Scientist: The target is a Tyr recombinase domain-containing protein from Xanthomonadaceae.

Target sequence: MRSVAVKFYDRAAMRRLYRANPARAPLWMFMAHTGLRRGEIIGLEKCSVVAGRLLVESDPDESGEGRTKSGKWREVPLNRYARWALRHLPGPLVTVHKDTVSDWFKKDSELANVGGHLHRLRHTFCAHMVMAGVPLRRVQILAGHAEYSTTEKYYAHLTPEGDDAAVSRLKF

Starting minibinder sequence: MASFFFFNYDYDGDLTEEEVKEFKKDLKEDLKEYKKNPKLAKQPAHQKVIKAAKEMLKLMKKGASKEEITKKMENNPGLMPV

Backbone model:
Amino acid sequence: MRSVAVKFYDRAAMRRLYRANPARAPLWMFMAHTGLRRGEIIGLEKCSVVAGRLLVESDPDESGEGRTKSGKWREVPLNRYARWALRHLPGPLVTVHKDTVSDWFKKDSELANVGGHLHRLRHTFCAHMVMAGVPLRRVQILAGHAEYSTTEKYYAHLTPEGDDAAVSRLKF
Amino acid sequence: MASFFFFNYDYDGDLTEEEVKEFKKDLKEDLKEYKKNPKLAKQPAHQKVIKAAKEMLKLMKKGASKEEITKKMENNPGLMPV
């Protein structure tokens, strides 16, 4: 079994990031609370949100390159943070290049002195869900990891309970 | 083209009393951090945040209901949720 130590932001780091550039804070909050990949955030369309749920296609490719589309959809419920962020996003993202989003993050993370790169927001989503006790399979589905081994390798060690504690929660 | 801002938010519940307490704590911490960095505080985007935080704290001091606090938070881009 191999494991990879991933870095993610704690609450204090996320708040420093938000304070560094309040105009873009909704974008970083949305990404951290949905786990979207860079390409997924710029691919959002008018019909992506239905009844408080975000419909995400993992590989939207405007270039027309051949790919299967039918096995790559997922739904991400929007929590209070994600809904607030969506309401206050700094404008339409469909015409923004994905490198621009990374450049914005680099500037804002440097201003906040939190380090890291854009993908760390997605690590933050996954890590905090696992630490909150969300089952790894559910995290895999919400993050859109094709292989369970990816979720396990990066995040399984953050699970809050051992086997003894988990069994002790049964009350019947 | 980018119309994903239109979604039904009727599913937003009011903040709980614990969440209101955390929100108040966050607002006070944010204002304290701005006092440590006056150059940042002068910028227009940050002035909006500072104004919103001060107005919300005043609203809380006057005994605003959880419903009032929640609605103000949700509709003000200067007020980040708990």
């Amino acid at each position: 079994m191999r494991s990879v130590a991933v870095k993610f932001y704690d609450r204090a780091a996320m708040r420093r990031l938000y304070r560094a550039n309040p105009a873009r804070a909704p974008l970083w909050m949305f990404m951290a609370h949905t786990g979207l990949r860079r390409g997924e955030i710029i691919g959002l369309e008018k019909c992506s949100v239905v009844a408080g749920r975000l419909l995400v296609e993992s590989d939207p490719d405007e270039s027309g390159e051949g790919r299967t589309k039918s096995g790559k959809w997922r739904e991400v419920p929007l929590n209070r943070y994600a809904r607030w962020a969506l309401r206050h996003l700094p404008g339409p993202l469909v015409t923004v290049h994905k490198d621009t989003v990374s450049d914005w993050f680099k500037k804002d993370s440097e201003l906040a002195n939190v380090g890291g790169h854009l993908h760390r927001l997605r690590h933050t989503f996954c890590a905090h869900m696992v630490m909150a006790g969300v089952p790894l399979r559910r995290v895999q589905i919400l993050a859109g990891h094709a292989e369970y081994s990816t979720t396990e390798k990066y995040y399984a060690h953050l699970t809050p309970e051992g086997d003894d504690a988990a069994v002790s929660r049964l009350k019947f | 083209m980018a119309s994903f801002f239109f979604f039904n938010y009727d599913y937003d519940g009011d903040l709980t009393e614990e969440e209101v307490k955390e929100f108040k704590k966050d607002l006070k911490e944010d204002l304290k951090e701005y006092k440590k960095n006056p150059k940042l505080a002068k910028q227009p985007a940050h002035q909006k945040v500072i104004k919103a935080a001060k107005e919300m704290l005043k609203l809380m001091k006057k005994g605003a209901s959880k419903e009032e606090i929640t609605k103000k938070m949700e509709n003000n881009p200067g007020l980040m949720p708990v």

All structures and binding outcomes here are computed predictions, and none has been measured.

Is the predicted effect of L40V/E74F on affinity positive, negative or null?

Colleague: Negative, so the starting design remains our reference. Binder E74 forms a salt bridge with target R80, whereas phenylalanine can only lie against R80 and Y81. V40 gives up leucine's faint contact with target R19 and A20. The binder also shifts, losing the backbone hydrogen bond from its M73 to target W84. Either substitution could be responsible.

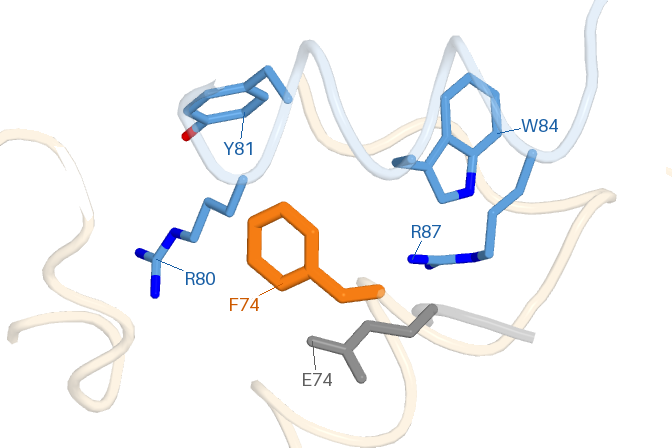
E74F beside target R80, Y81, W84 and R87, with the old side chain gray, the new one orange and target residues blue. Only one of the repeated predictions is pictured each time, with dashes for its possible hydrogen bonds; the text counts only contacts that most of the models share.

Scientist: How does predicted affinity change with F5Y/M73L?

Colleague: It falls sharply. In the reference, binder F5 rests on target L86 and binder M73 makes a backbone hydrogen bond to target W84. Both substitutions look conservative, yet the variant cannot be placed reliably on the target, so no new contacts explain the drop.

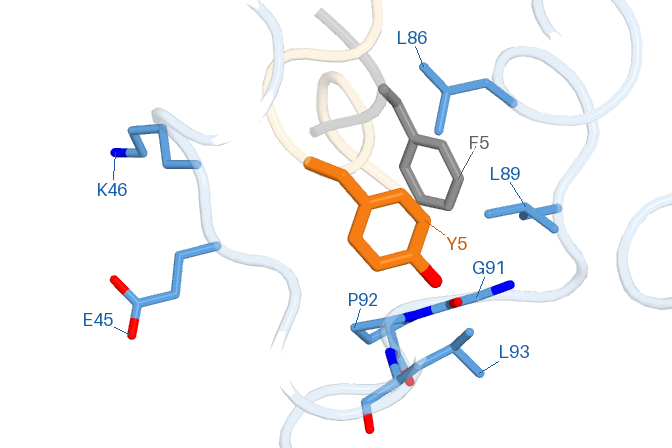
F5Y, with the variant laid onto the reference pose, near target L86, L89, P92 and L93.

Scientist: I need a binder at least as good as the reference. Does G13W/E74L clear that bar?

Colleague: No, it is predicted to fall short. Binder W13 lies against target R80 and Y81, replacing glycine's backbone hydrogen bond to R80. L74 makes backbone hydrogen bonds to target R87 and H88 but cannot keep the R80 salt bridge. The pose moves again, perhaps because hydrophobic groups replace that arginine's polar partners.

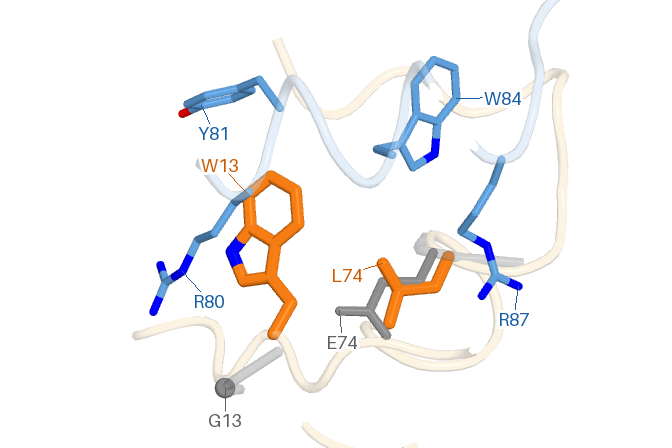
E74L and G13W with target R80, Y81, W84 and R87.

Scientist: Is the computed effect of D12S/E74Y positive, negative or null?

Colleague: Positive, and this variant becomes the reference. Binder positions 12 and 74 give up their salt bridges to target R83 and R80, respectively. However, Y74 settles against target R83, W84 and R87 and hydrogen-bonds to the R83 backbone. A ring with a polar tip plausibly suits this mix of aromatic and charged residues, though its effect is not isolated.

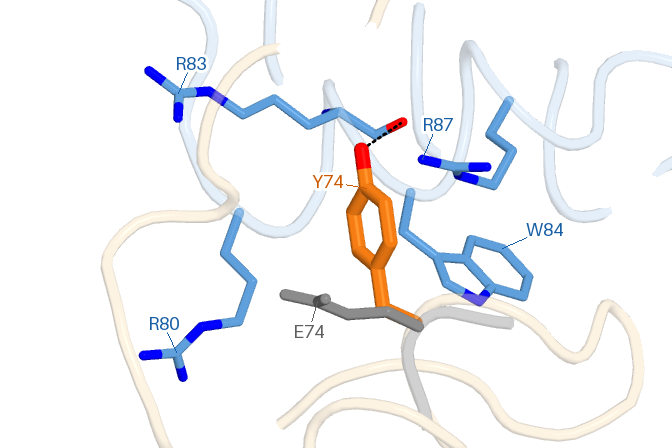
E74Y among target R80, R83, W84 and R87.

Scientist: What happens to predicted affinity with S12D/H46A?

Colleague: It rises greatly. Restoring binder D12 restores the salt bridge to target R83. Binder H46 sits against target A20 and P22, while alanine only grazes P22. Elsewhere, binder E29 gains salt bridges to target R15 and R19. Removing bulk may let the acidic first helix seat better, but either substitution could contribute. The new reference is the starting sequence with H46A/E74Y.

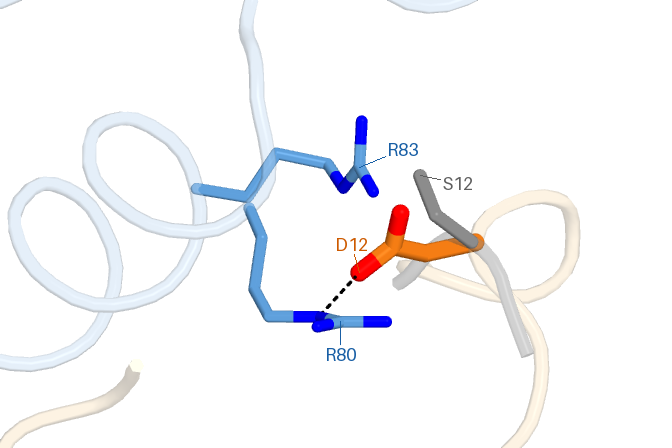
S12D beside target R80 and R83.

Scientist: Does V49W/V82Q at least match that reference?

Colleague: No, its predicted binding is far weaker. Binder V49 nestles against target P22, but tryptophan finds no lasting contact, possibly because it is too large. At the binder's C-terminus, Q82 loses valine's backbone hydrogen bond to target R80 and only brushes R11, R15 and Y81.

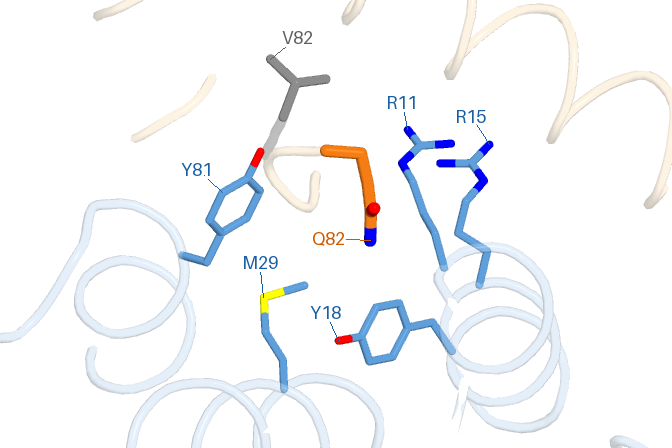
V82Q with target R11, R15, Y18, M29 and Y81.

Scientist: Is E33S/P81A positive, negative or null for modelled affinity?

Colleague: Negative. Binder S33 keeps glutamate's contact with target R19 and adds a hydrogen bond. Binder P81, however, fits among target M29, R80, Y81 and W84, and alanine trades that fit for a backbone hydrogen bond to target R15. Losing proline's rigid, nonpolar ring seems the likelier cost, although binder E29 also loses its salt bridges.

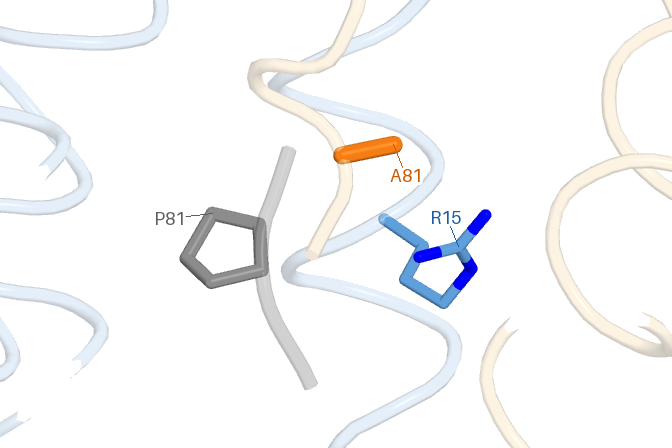
P81A near target R15, with the old binder laid onto the new pose.

Scientist: Describe the change in predicted affinity from D30L/N76M.

Colleague: It falls steeply. Binder D30 pairs its charge with target R15 and R19, while leucine merely leans on R19. Binder N76 only skims target W84 and H88, and methionine makes no stable contact. I suspect the missing acid matters more, particularly as nearby binder D26 and E29 also lose bonds to those arginines.

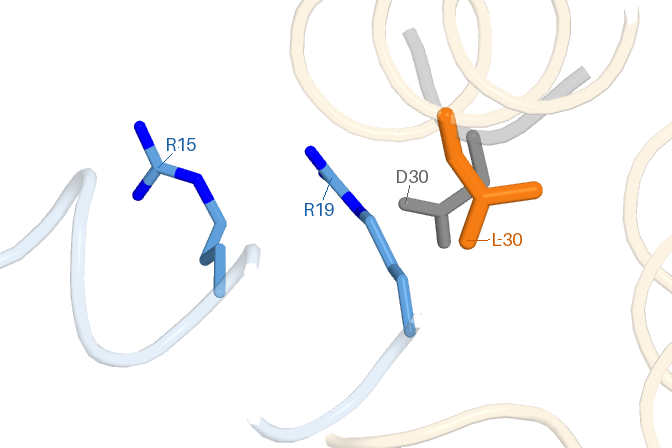
D30L beside target R15 and R19.

Scientist: Is D12T/L40K at least as good as the reference?

Colleague: Yes, it is predicted to be about equal, though a tie leaves the reference unchanged. Binder T12 loses the salt bridge to target R83. K40 preserves leucine's contacts with target A20 and L111 and adds a hydrogen bond to the L111 backbone. The effects may cancel, or both may be small.

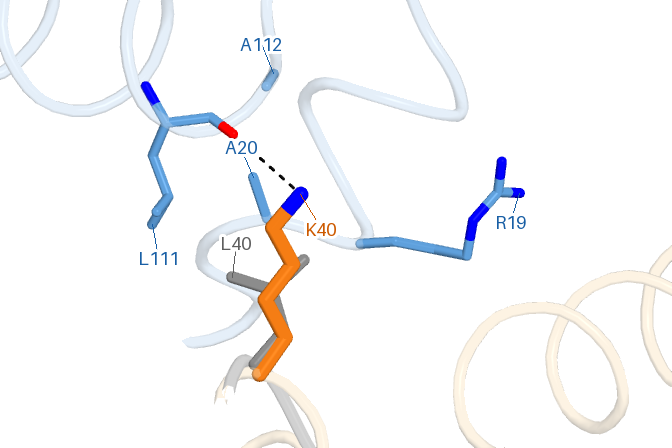
L40K with target R19, A20, L111 and A112.

Scientist: Is the expected effect of E29M/Y74F positive, negative or null?

Colleague: Negative. Methionine at binder position 29 forfeits the salt bridges to target R15 and R19. In the reference, binder Y74 hydrogen-bonds to target R80 and touches W84. Phenylalanine lacks the hydroxyl and lies against target R80 and Y81 instead. The pose shifts, as in the earlier variants with F74 or L74, suggesting that a polar group here helps position the binder.

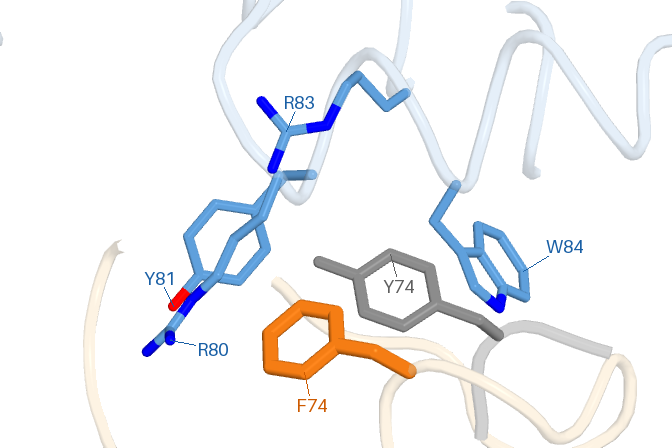
Y74F among target R80, Y81, R83 and W84.

Scientist: How does predicted affinity respond to L40F/L79K?

Colleague: It falls. Binder F40 still touches target A20 and L111, and K79 keeps the backbone hydrogen bond to target W84, so the direct contacts do not explain it. The losses lie elsewhere: binder V49 leaves target P22, and binder P77 and V82 lose contacts with target H88 and R80, respectively. Lysine may unsettle the tail.

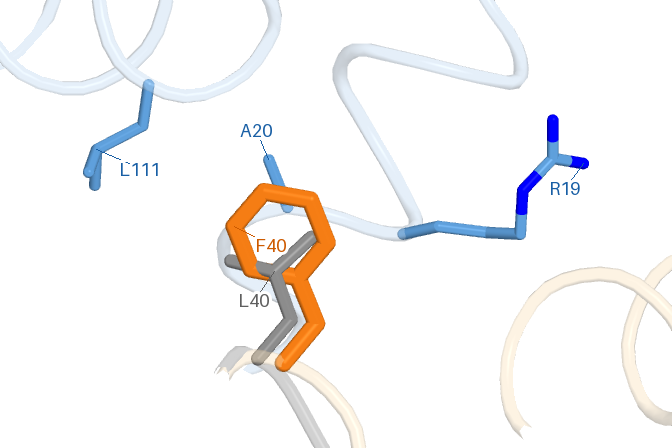
L40F beside target R19, A20 and L111.

Scientist: Does D14S/L79T meet the standard of the reference?

Colleague: Yes, it roughly matches it in the predictions, without replacing it. Binder S14 loses only a marginal contact with target R80. T79 retains leucine's hydrogen bond to target W84, and since that bond uses the backbone, it need not depend on leucine.

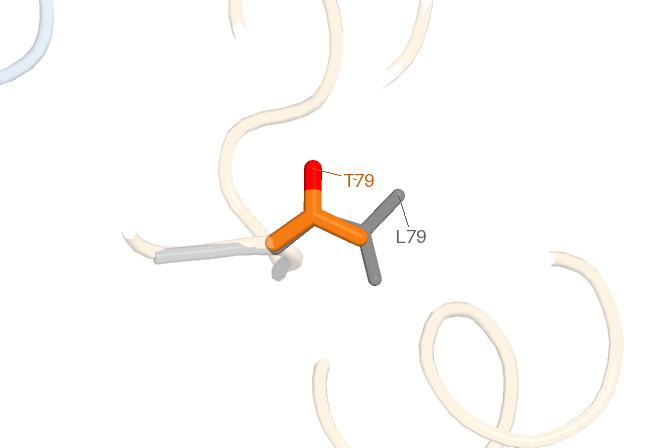
L79T, with no target residue close enough to be drawn.

Scientist: Is F7Y/E33R positive, negative or null for computed affinity?

Colleague: Essentially null, so the reference stays. Binder F7 hardly reaches target R87, while tyrosine rests against the target's V49. Binder position 33 goes from touching target R19 to placing a positive charge near target R15. Any repulsion may be offset by new contacts, including a hydrogen bond from binder N8 to target R87.

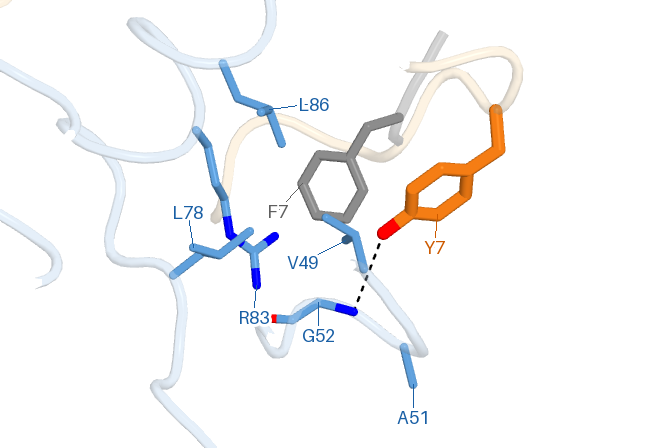
F7Y with target V49, A51, G52, L78, R83 and L86.

Scientist: What does F7Y/M80I do to predicted affinity?

Colleague: Affinity holds steady, and neither substitution is kept. Binder Y7 now meets target V49, G52 and R83. Binder M80 spans target Y18, A25, M29 and W84, whereas the shorter, branched isoleucine reaches only Y18 and W84. A gain at one position could be masking a loss at the other.

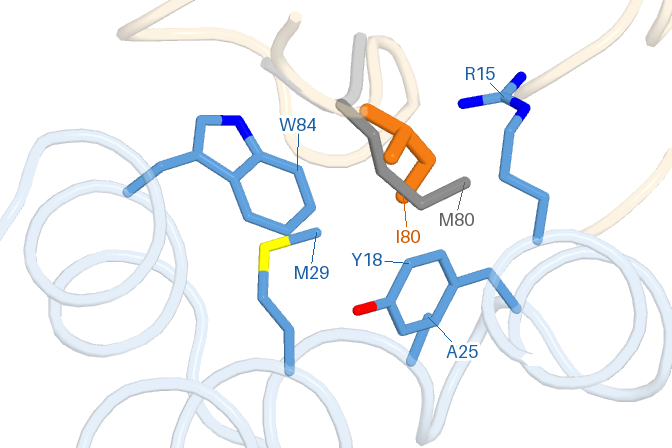
M80I among target R15, Y18, A25, M29 and W84.

Scientist: Does Y34H/N75F clear the bar set by the reference?

Colleague: No, it is predicted to fall far short. Binder Y34 hydrogen-bonds to the backbone of target R19, and binder N75 hydrogen-bonds to target R87. Each replacement still touches its partner but loses the bond. Histidine probably lacks the reach, and phenylalanine has no polar side-chain group. Which loss matters more is unresolved.

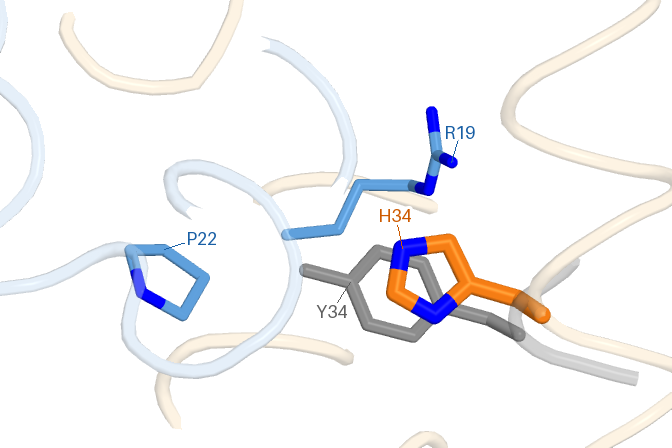
Y34H beside target R19 and P22.

Scientist: Is the predicted effect of Y9F/A45V positive, negative or null?

Colleague: Null, leaving the reference in place. Binder F9 sheds tyrosine's slight contacts with target R83 and R87, and V45 sits against target P22 and A23 as alanine does. Binder E29 loses its salt bridges here without an evident penalty, which cautions against blaming earlier declines on them alone.

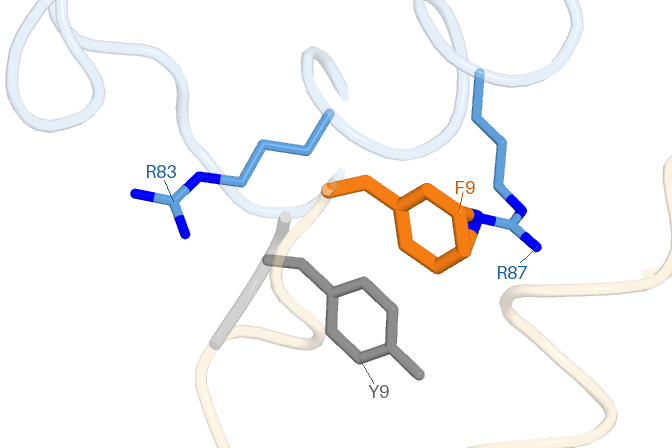
Y9F near target R83 and R87.

Scientist: How does predicted affinity change with F5S/Q43D?

Colleague: It stays about the same. Binder position 5 has no persistent target contact in either the reference or the variant. D43 loses glutamine's hydrogen bond to the backbone of target A20 and only grazes N21 and P22, so that bond appears dispensable.

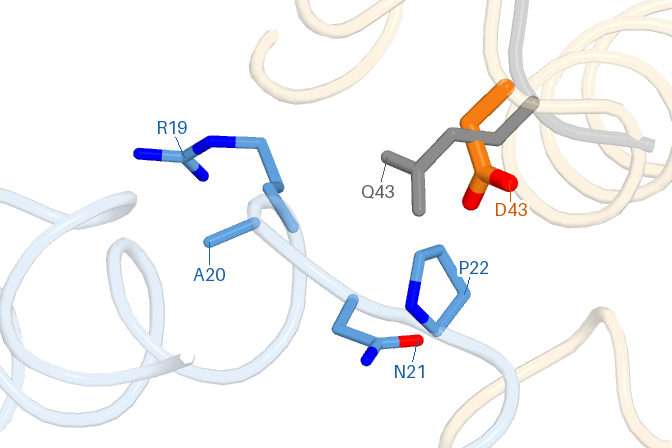
Q43D with target R19, A20, N21 and P22.

Scientist: Which design comes out best overall?

Colleague: The one carrying H46A/E74Y, which is predicted to bind far better than the start and has a confidently modelled interface.

Final sequence: MASFFFFNYDYDGDLTEEEVKEFKKDLKEDLKEYKKNPKLAKQPAAQKVIKAAKEMLKLMKKGASKEEITKKMYNNPGLMPV

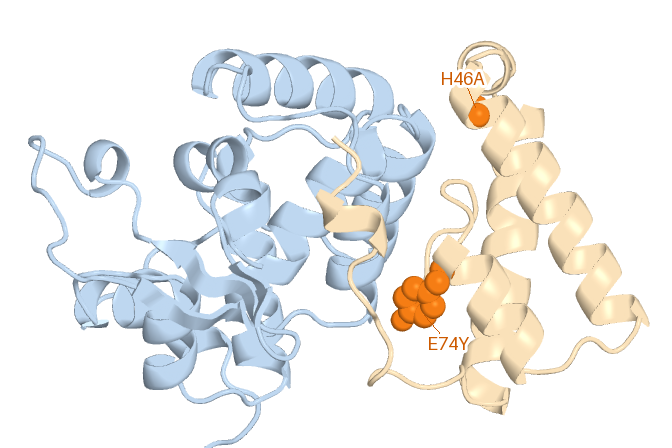
The whole final complex, with the target pale blue, the binder pale orange and side chains that differ from the start as orange spheres.

Scientist: What does this target want from a binder?

Colleague: The predictions favor an acidic helix facing target R11, R15 and R19, using binder E22, D26 and especially D30, with binder Y34 reaching the R19 backbone. Near target P22, they favor compact binder side chains such as A46 and V49.

Around target R80, W84 and R87, they favor tyrosine at binder position 74, which offers both a ring and a hydroxyl, and a hydrogen-bonding residue at 75. The specific bond from Y74 to target R80 seems optional, since several variants lose it and hold steady. In the binder's tail, nonpolar M80 and P81 cover target Y18, M29, Y81 and W84.

Because the substitutions come in pairs, these assignments are inferences. With that caution, the predictions argue against purely hydrophobic residues at binder positions 30, 74 and 75, a bulky one at 49, shortening Y34 or removing the ring of P81.